# A nanobody against ribosomal protein bS16

The surface that this nanobody covered on its target, small ribosomal subunit protein bS16, was made largely of loops, bordered by strand and helix. It offered an acidic loop, neighbouring hydrophobic side chains and the beginning of the protein chain. All structures described here were predicted, and every statement about binding was computed from them rather than measured.

Target sequence: MAVKIRLARGGAKKRPFYRVVIANAAAPRDGDFLEKVGTYNPMLASDNSERVVLKKDRIEYWLGTGAKPTERVAKFIEQAGLTLPEKVKKEMDVKAKNRKARSSKQEAKEA

Starting nanobody: EVQLLESGGGEVQPGGSLRLSCAASGFTIRDALMSWYRQAPGKQREWVSVIFKRAILVYAESVKGRFTISRDNAKNTLYLQMSSLRAEDTAVYYCAKFSTSSYGSADYWGQGTLVTVKP

In silico complex, binder last:
Amino acid sequence: MAVKIRLARGGAKKRPFYRVVIANAAAPRDGDFLEKVGTYNPMLASDNSERVVLKKDRIEYWLGTGAKPTERVAKFIEQAGLTLPEKVKKEMDVKAKNRKARSSKQEAKEA
Amino acid sequence: EVQLLESGGGEVQPGGSLRLSCAASGFTIRDALMSWYRQAPGKQREWVSVIFKRAILVYAESVKGRFTISRDNAKNTLYLQMSSLRAEDTAVYYCAKFSTSSYGSADYWGQGTLVTVKP
Repeated sequence: MAVKIRLARGGAKKRPFYRVVIANAAAPRDGDFLEKVGTYNPMLASDNSERVVLKKDRIEYWLGTGAKPTERVAKFIEQAGLTLPEKVKKEMDVKAKNRKARSSKQEAKEA
Repeated sequence: EVQLLESGGGEVQPGGSLRLSCAASGFTIRDALMSWYRQAPGKQREWVSVIFKRAILVYAESVKGRFTISRDNAKNTLYLQMSSLRAEDTAVYYCAKFSTSSYGSADYWGQGTLVTVKP
């Protein structure tokens, strides 16, 4: 089992704000994390540079230890210009392929 | 006062085993997020393993399958069982305590114990 790089909810109920954290994959609800490595503010426009802020050097470090980003965080990492480890990219590619296969199956069924 | 005292380091041949101990005082180890880190000469300190509060054990990929973190709540002591040691495991090993107020930085570190794996 590896640590995850995942979103942790913060902020008020009507004003969601997320921390990007290094945390336990198996018990995400206890709130404990090893490190905050960024923030995500979904209230900001998609072109606002403050919407997703990453500590790139810390993320690169944790990826090197085997930490696994969630799909949402992995997209943030790639959008920030960082390279995901090959193992992580393979897992993301398999998940994307499986989603595409399910979508194609659904479309054929509806047609 | 919080103190962390590591012990059990030493010199070992490749493939060998060691058990590190971290005796904790000033807090209850069961209630804390506890971790092992290591620092090789000339390198940055790197994470090795963590035990989360609900006894969830997680390891860095480089040590997974070779190292086992555990704790003894009655002795208030954290352990790292190391096996199949390699030259690249040579480092000073540190026990660390985390709390929510540290925001991802350890509150307290031990003084470290040296592990040397002879080539």

In the starting model, binder K53, in the second complementarity-determining region (CDR2), formed a salt bridge with target D32. Binder L33, V50 and F98 gathered around target L34. Binder F52 lay against target A23 and N24, binder I56 against N24, and binder V58 against target A2 and V3. From the framework, W47 met target V3, W62 and T65, and E46 met target Y61.

Each trial made substitutions in the parent sequence, meaning the best nanobody so far, and was judged against it.

## CDR2 and the acidic loop

In trial 1, under K53R, predicted affinity for the target went up. Lysine had rested against target D32 and paired with its charge, and arginine kept the salt bridge without the close packing. Its broad guanidinium group may have met the carboxylate with better geometry. R53 entered the parent sequence.

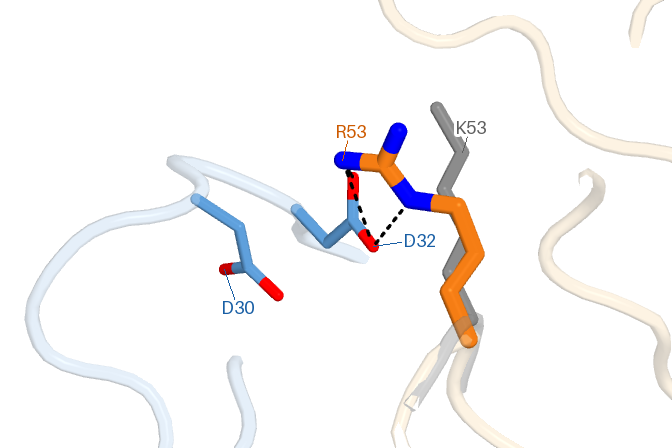
K53R beside target D30 and D32, with the old side chain gray, the new one orange and target residues blue. Each close-up shows one of several predicted models, with close polar atoms joined by dashes; only those that persist from model to model count as bonds in the text.

Trial 2, F52N+I56L+S102E, was predicted to make binding far weaker. In the parent, F52 had covered target V3, A23 and N24, I56 had adjoined target N24, and S102 had grazed target F33. The variant could not be placed reliably. Losing an aromatic ring from a partly nonpolar patch was a plausible cause, although the three substitutions were not separated.

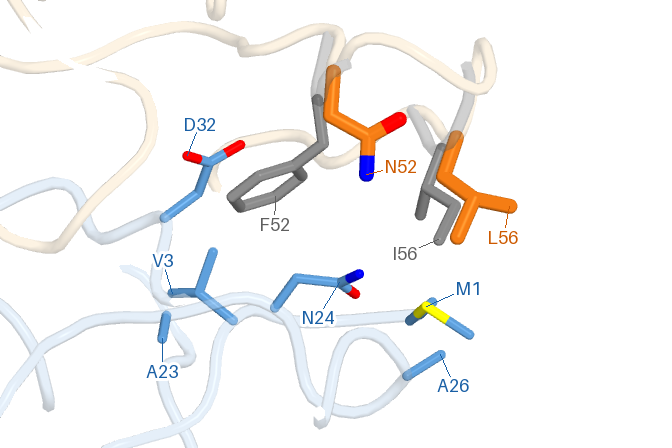
F52N+I56L laid onto the parent's pose, near target V3, A23, N24 and A26.

The prediction for trial 3, R53L+Y103W+G104S, amounted to a large setback. No dependable complex emerged. Leucine could not maintain the salt bridge to target D32, while the other substitutions enlarged CDR3 residues that had only skimmed the target between F33 and K36. The lost charge, the added bulk or both may have been responsible.

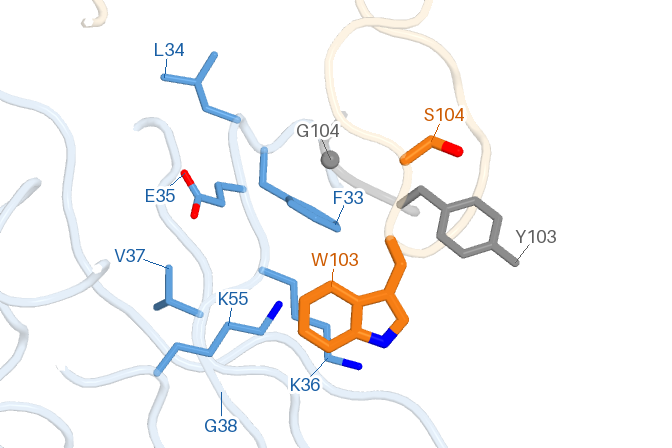
Y103W+G104S superimposed on the parent's pose, alongside target F33 through G38 and K55.

For trial 4, S101G, the binding outlook was likely neutral in the model. Serine had made no lasting contact, and glycine only brushed target D32. Removing the side chain apparently cost little at this stage, and the parent kept S101.

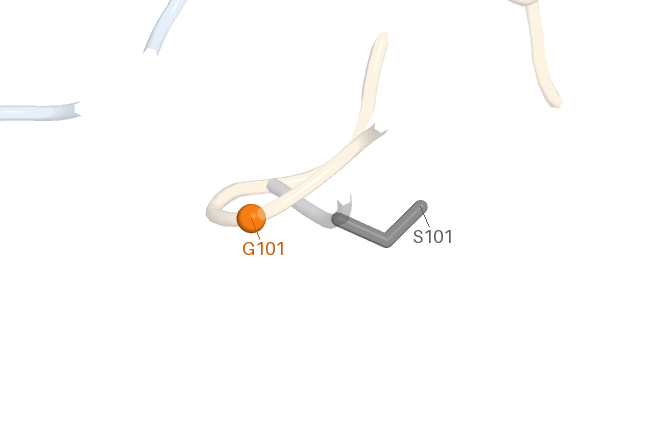
S101G, with no target residue near enough to draw.

## Around target L34 and the neighbouring loops

In trial 5, L33F+Y59W+S102D severely compromised predicted affinity. Binder L33 had leaned on target D32, whereas Y59 and S102 had lightly touched target M1 and F33, respectively. The variant's position was uncertain, so its contacts could not be read. Larger rings may have crowded the interface, or the new aspartate may have been repelled by the acidic loop.

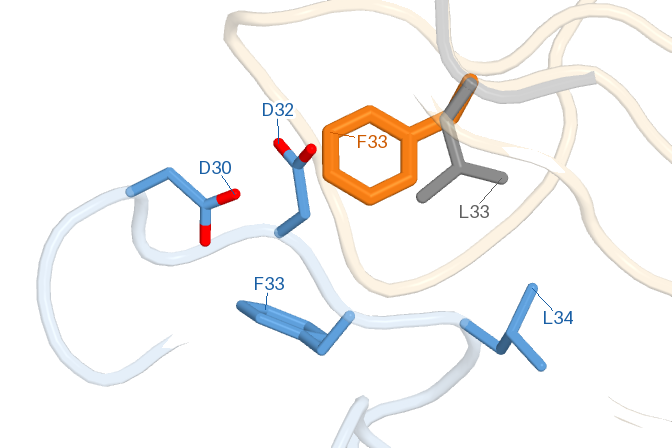
Binder L33F laid onto the parent's pose, beside target D30, D32, F33 and L34.

Under V50I+S102A, in trial 6, computed affinity fell sharply. V50 had packed against target L34, S102 had just reached target F33, and the variant found no convincing placement. Isoleucine adds only one carbon, which can be too much in a snug site, but removal of the serine hydroxyl could also have mattered.

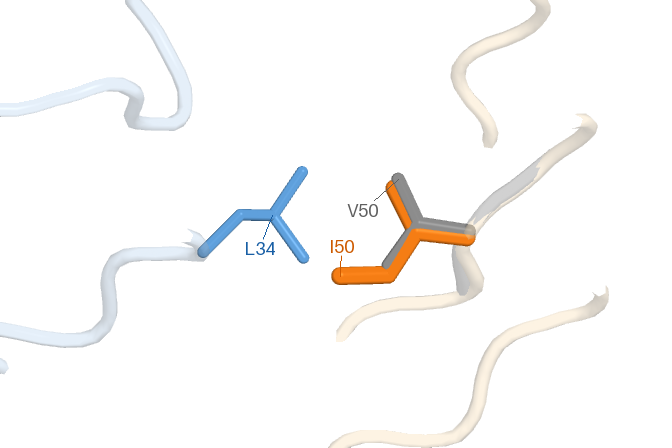
V50I overlaid on the parent's pose, next to target L34.

On the prediction for trial 7, R54Y+F98Y would have made binding much weaker. R54 had been at the edge of contact with target D30, and F98 had pressed against target L34. The new arrangement was unresolved. A hydroxyl added at a hydrophobic contact may have been costly, as may the loss of a positive charge near aspartate.

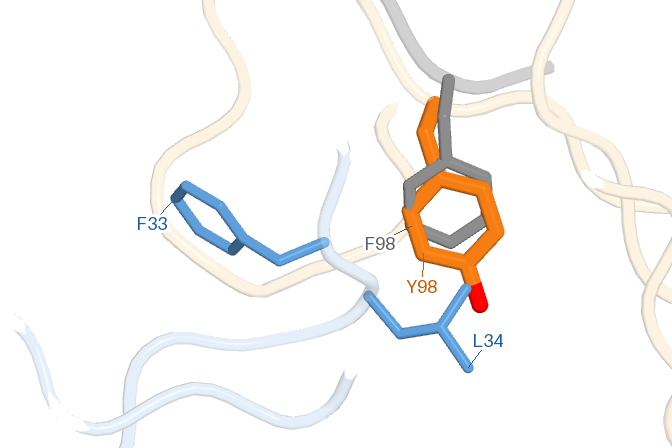
F98Y with target F33 and L34.

Trial 8, L33G+V50Y+Y103F, came out as a major predicted setback, with no trustworthy binding mode. Glycine removed the binder side chain that had met target D32, and tyrosine put a large ring where valine had fitted against target L34. Binder Y103, only loosely touching target F33 and K36, lost its hydroxyl. A gap beside an overfilled site was one possible explanation.

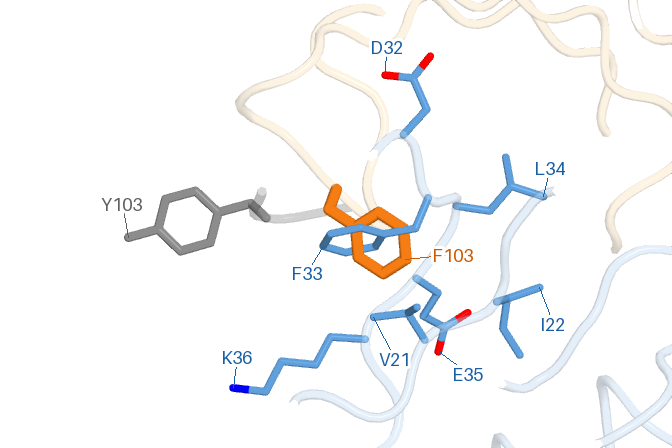
Y103F laid onto the parent's pose, near target V21, I22 and D32 through K36.

The computed outlook for trial 9, L57I, was likely neutral. Neither isomer held a consistent contact with the target, which probably explained why moving the branch point mattered so little. L57 was retained.

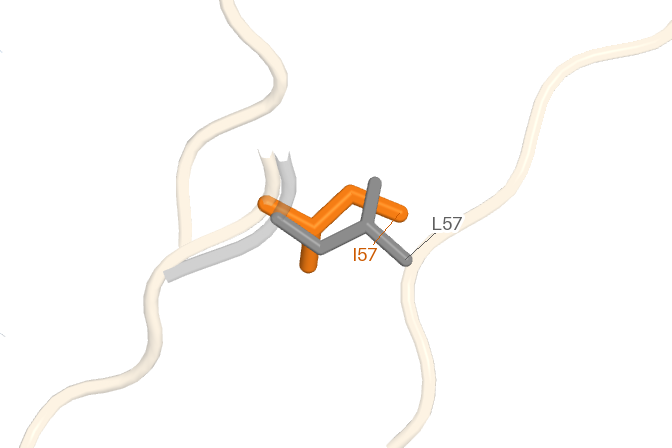
L57I, with no target residue within drawing range.

## CDR2, the target's N terminus and the loop rim

In trial 10, R53T+Y59R greatly reduced expected affinity. Threonine, short and uncharged, could not replace the salt bridge to target D32, and arginine replaced a tyrosine that had grazed target M1. The complex was not modelled with confidence. As in trial 3, losing R53 was a reasonable suspect, but its effect was not isolated.

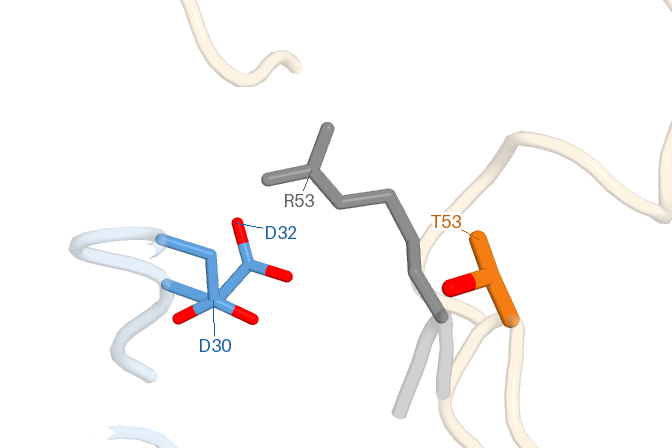
R53T superimposed on the parent's pose, beside target D30 and D32.

Under I56T+V58A, in trial 11, predicted affinity rose greatly. T56 preserved the contact with target N24 and also reached A26. A58 only skimmed target M1, A2 and V3, where valine had packed against the latter two. Elsewhere, binder Y59 gained a hydrogen bond between its backbone and that of target M1, and R53 settled against target D32.

The smaller side chains may have let CDR2 approach closely enough for backbone pairing, with threonine also suiting its polar neighbour. Neither could be credited alone, and both were carried forward.

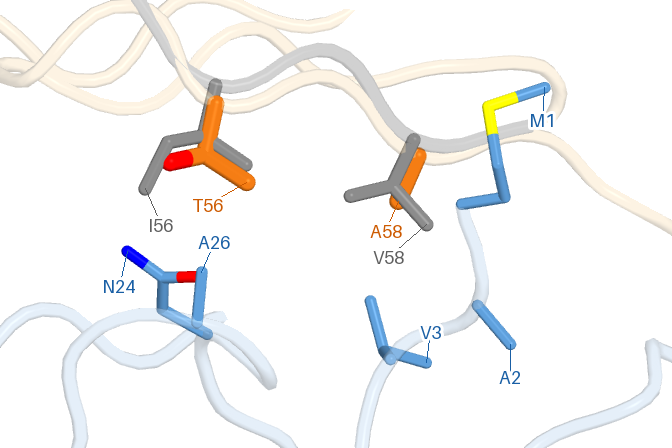
I56T+V58A with target M1, A2, V3, N24 and A26.

Trial 12, T100P, was predicted to leave binding about the same. Proline, like threonine, made only glancing contact with target G31 and D32. CDR3 seemed to tolerate the constrained backbone without profiting from it, and the parent was unchanged.

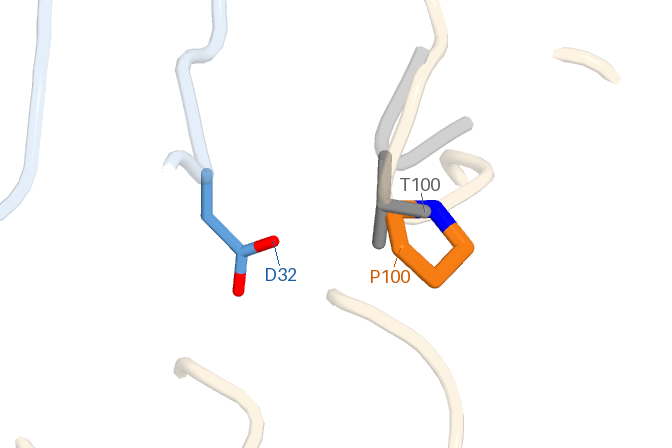
T100P near target D32.

For trial 13, R54N+T100P+S105P, the computed result was an improvement. R54 had merely brushed target A27 and D30, whereas the shorter, neutral N54 hydrogen-bonded to target N24. P100 remained marginal, and position 105 had no steady contact before or after. Between them, however, binder S101 gained a backbone hydrogen bond to target G31, and Y103 came to rest on target R19 and V21.

The prolines may have steadied a productive CDR3 conformation, but their contribution could not be separated from that of N54, and T100P alone had been neutral. All three joined the parent sequence.

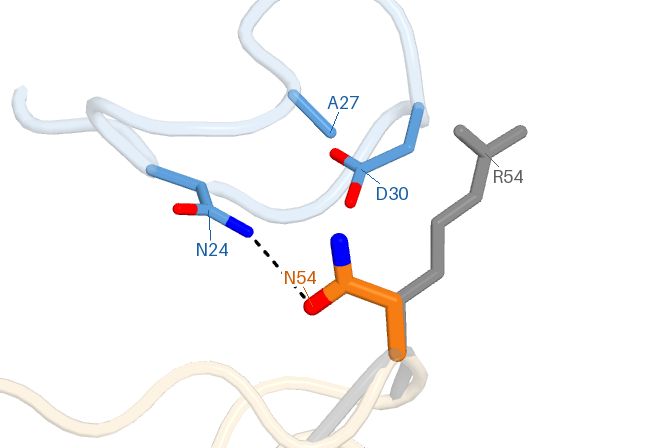
R54N with target N24, A27 and D30.

The predicted binding outlook for trial 14, R53W+L57T, was strongly negative. By now R53 combined packing, a salt bridge and a backbone hydrogen bond at target D32 with a hydrogen bond to the target's D30 backbone. Tryptophan scarcely reached either aspartate. Binder F52 also lost target V3, and S101 lost its bond to target G31. Position 57 kept its faint contact with target M1, so the contacts pointed toward R53W without proving it responsible.

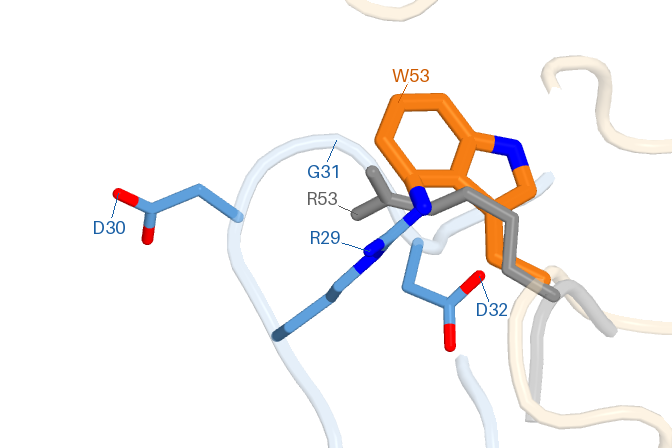
R53W beside target R29, D30, G31 and D32.

## CDR3 and the edges of the interface

In trial 15, G104D compromised modelled affinity. Glycine had lightly touched target F33 and L34, while aspartate made no stable contact. Binder Y103 lost its packing on target V21 and its backbone bond to K36, and S101 lost its bond to target G31. The loop may have needed glycine's conformational freedom, or tolerated a negative charge poorly.

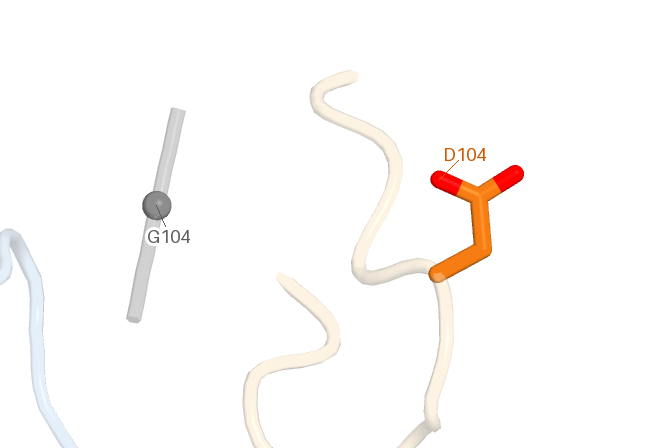
G104D, with the parent laid onto the new pose and no target residue close enough to draw.

Under Y59R+F98P+S101R, in trial 16, expected affinity dropped steeply. R59 retained the backbone bond to target M1, and P98 still met target L34, but R101 exchanged the bond to target G31 for slight contact with K36. Binder Y103 shifted from target R19 and V21 to V37 and K55, and framework E46 lost target Y61. This suggested a rearranged CDR3, perhaps caused by proline at its base or the long arginine within it.

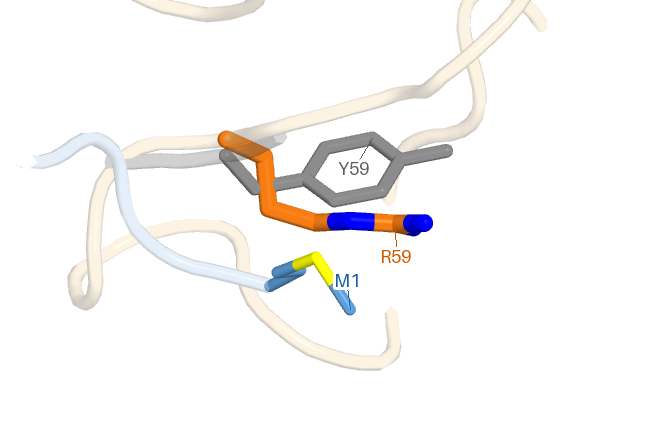
Y59R beside target M1.

On the prediction for trial 17, S101N+S102I+Y103W would have made binding weaker. N101 and I102 both disengaged, giving up the bond to target G31 and light contact with target G31 and F33, respectively. W103 kept target R19, V21 and F33 and added A8, but lost its packing and backbone bond at target K36. The larger ring apparently did not compensate for the lost backbone pairing.

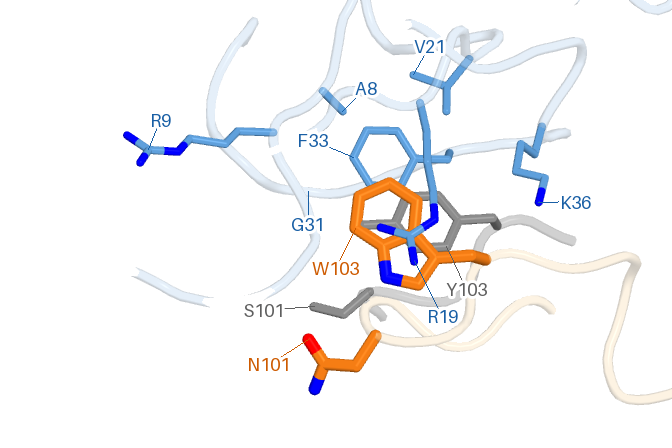
Y103W+S101N with target residues including A8, R19, V21, G31, F33 and K36.

Trial 18 repeated L57I in the newer parent and was a neutral change in the prediction. Both residues only grazed target M1, consistent with a peripheral position. Leucine stayed.

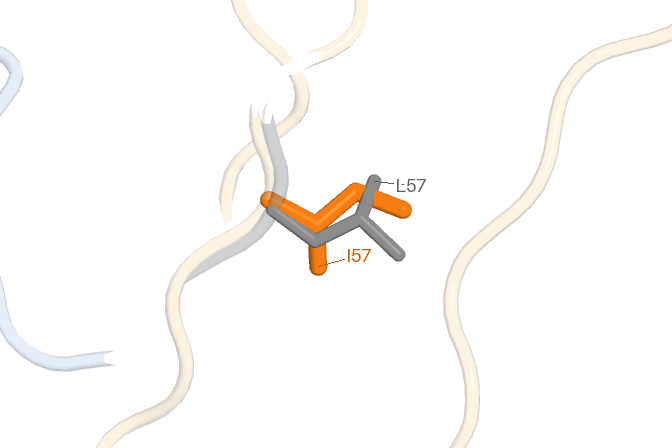
L57I, with no target residue close enough to appear.

For trial 19, D107Y, the computed binding outlook was likely negative. Neither residue made sustained contact with the target, so direct contacts did not explain the result. Binder R53 nevertheless lost its packing on target D32, S101 its bond to target G31, and Y103 its contact with target R19. Aspartate may have supported the shape of CDR3 indirectly, and it was retained.

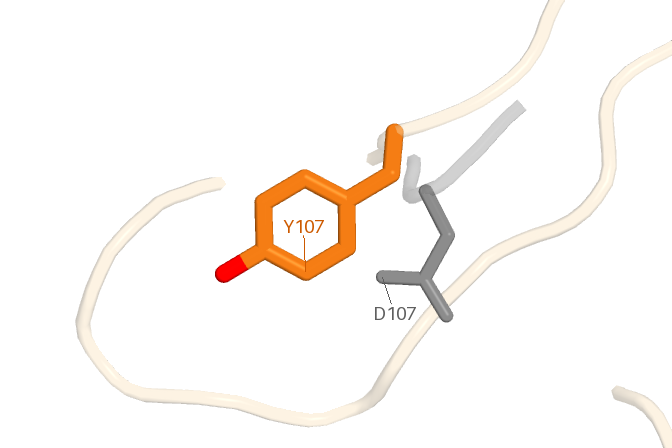
D107Y, with no target residue near enough to show.

## The assembled interface

The best design was the parent sequence established in trial 13, carrying K53R+R54N+I56T+V58A+T100P+S105P. It was predicted to bind far better than the starting nanobody, and its interface was modelled with confidence.

Final nanobody: EVQLLESGGGEVQPGGSLRLSCAASGFTIRDALMSWYRQAPGKQREWVSVIFRNATLAYAESVKGRFTISRDNAKNTLYLQMSSLRAEDTAVYYCAKFSPSSYGPADYWGQGTLVTVKP

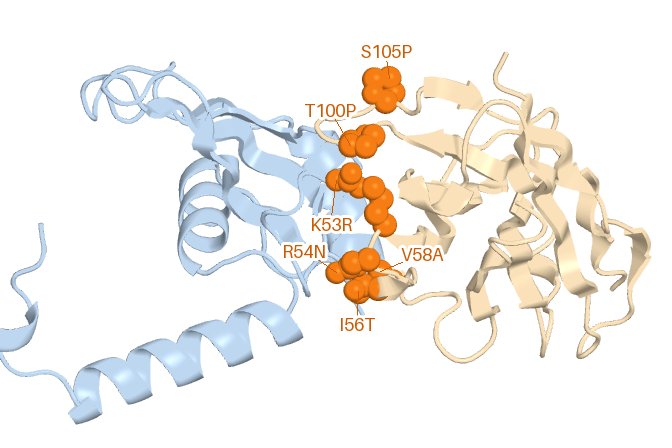
The whole final complex, with the target pale blue, the binder pale orange and side chains that differ from the start as orange spheres.

The predictions favored arginine at binder position 53, facing target D30 and D32, beside a closely fitted hydrophobic surface. Binder L33, V50 and F98 surrounded target L34, F52 covered target V3, A23 and N24, and framework W47 linked this patch to the target helix. Framework E46 and E61 also met that helix, although no framework position was varied.

Along CDR2, the favored combinations had compact polar residues at 54 and 56, near target N24, and alanine at 58, with the backbone of Y59 bonded to target M1. In CDR3 they had serine at 101, tyrosine at 103, glycine at 104 and aspartate at 107, accompanied by prolines at 100 and 105. That loop paired with the target backbone at G31 and K36 and laid its tyrosine across target R19, V21 and F33.

The predictions disfavored G104D and D107Y individually, along with combinations that removed R53, replaced F52 or altered the side chains around target L34. Overall, they favored a positive charge at the acidic loop, preserved hydrophobic packing, and neighbouring side chains small enough to let the two backbones meet.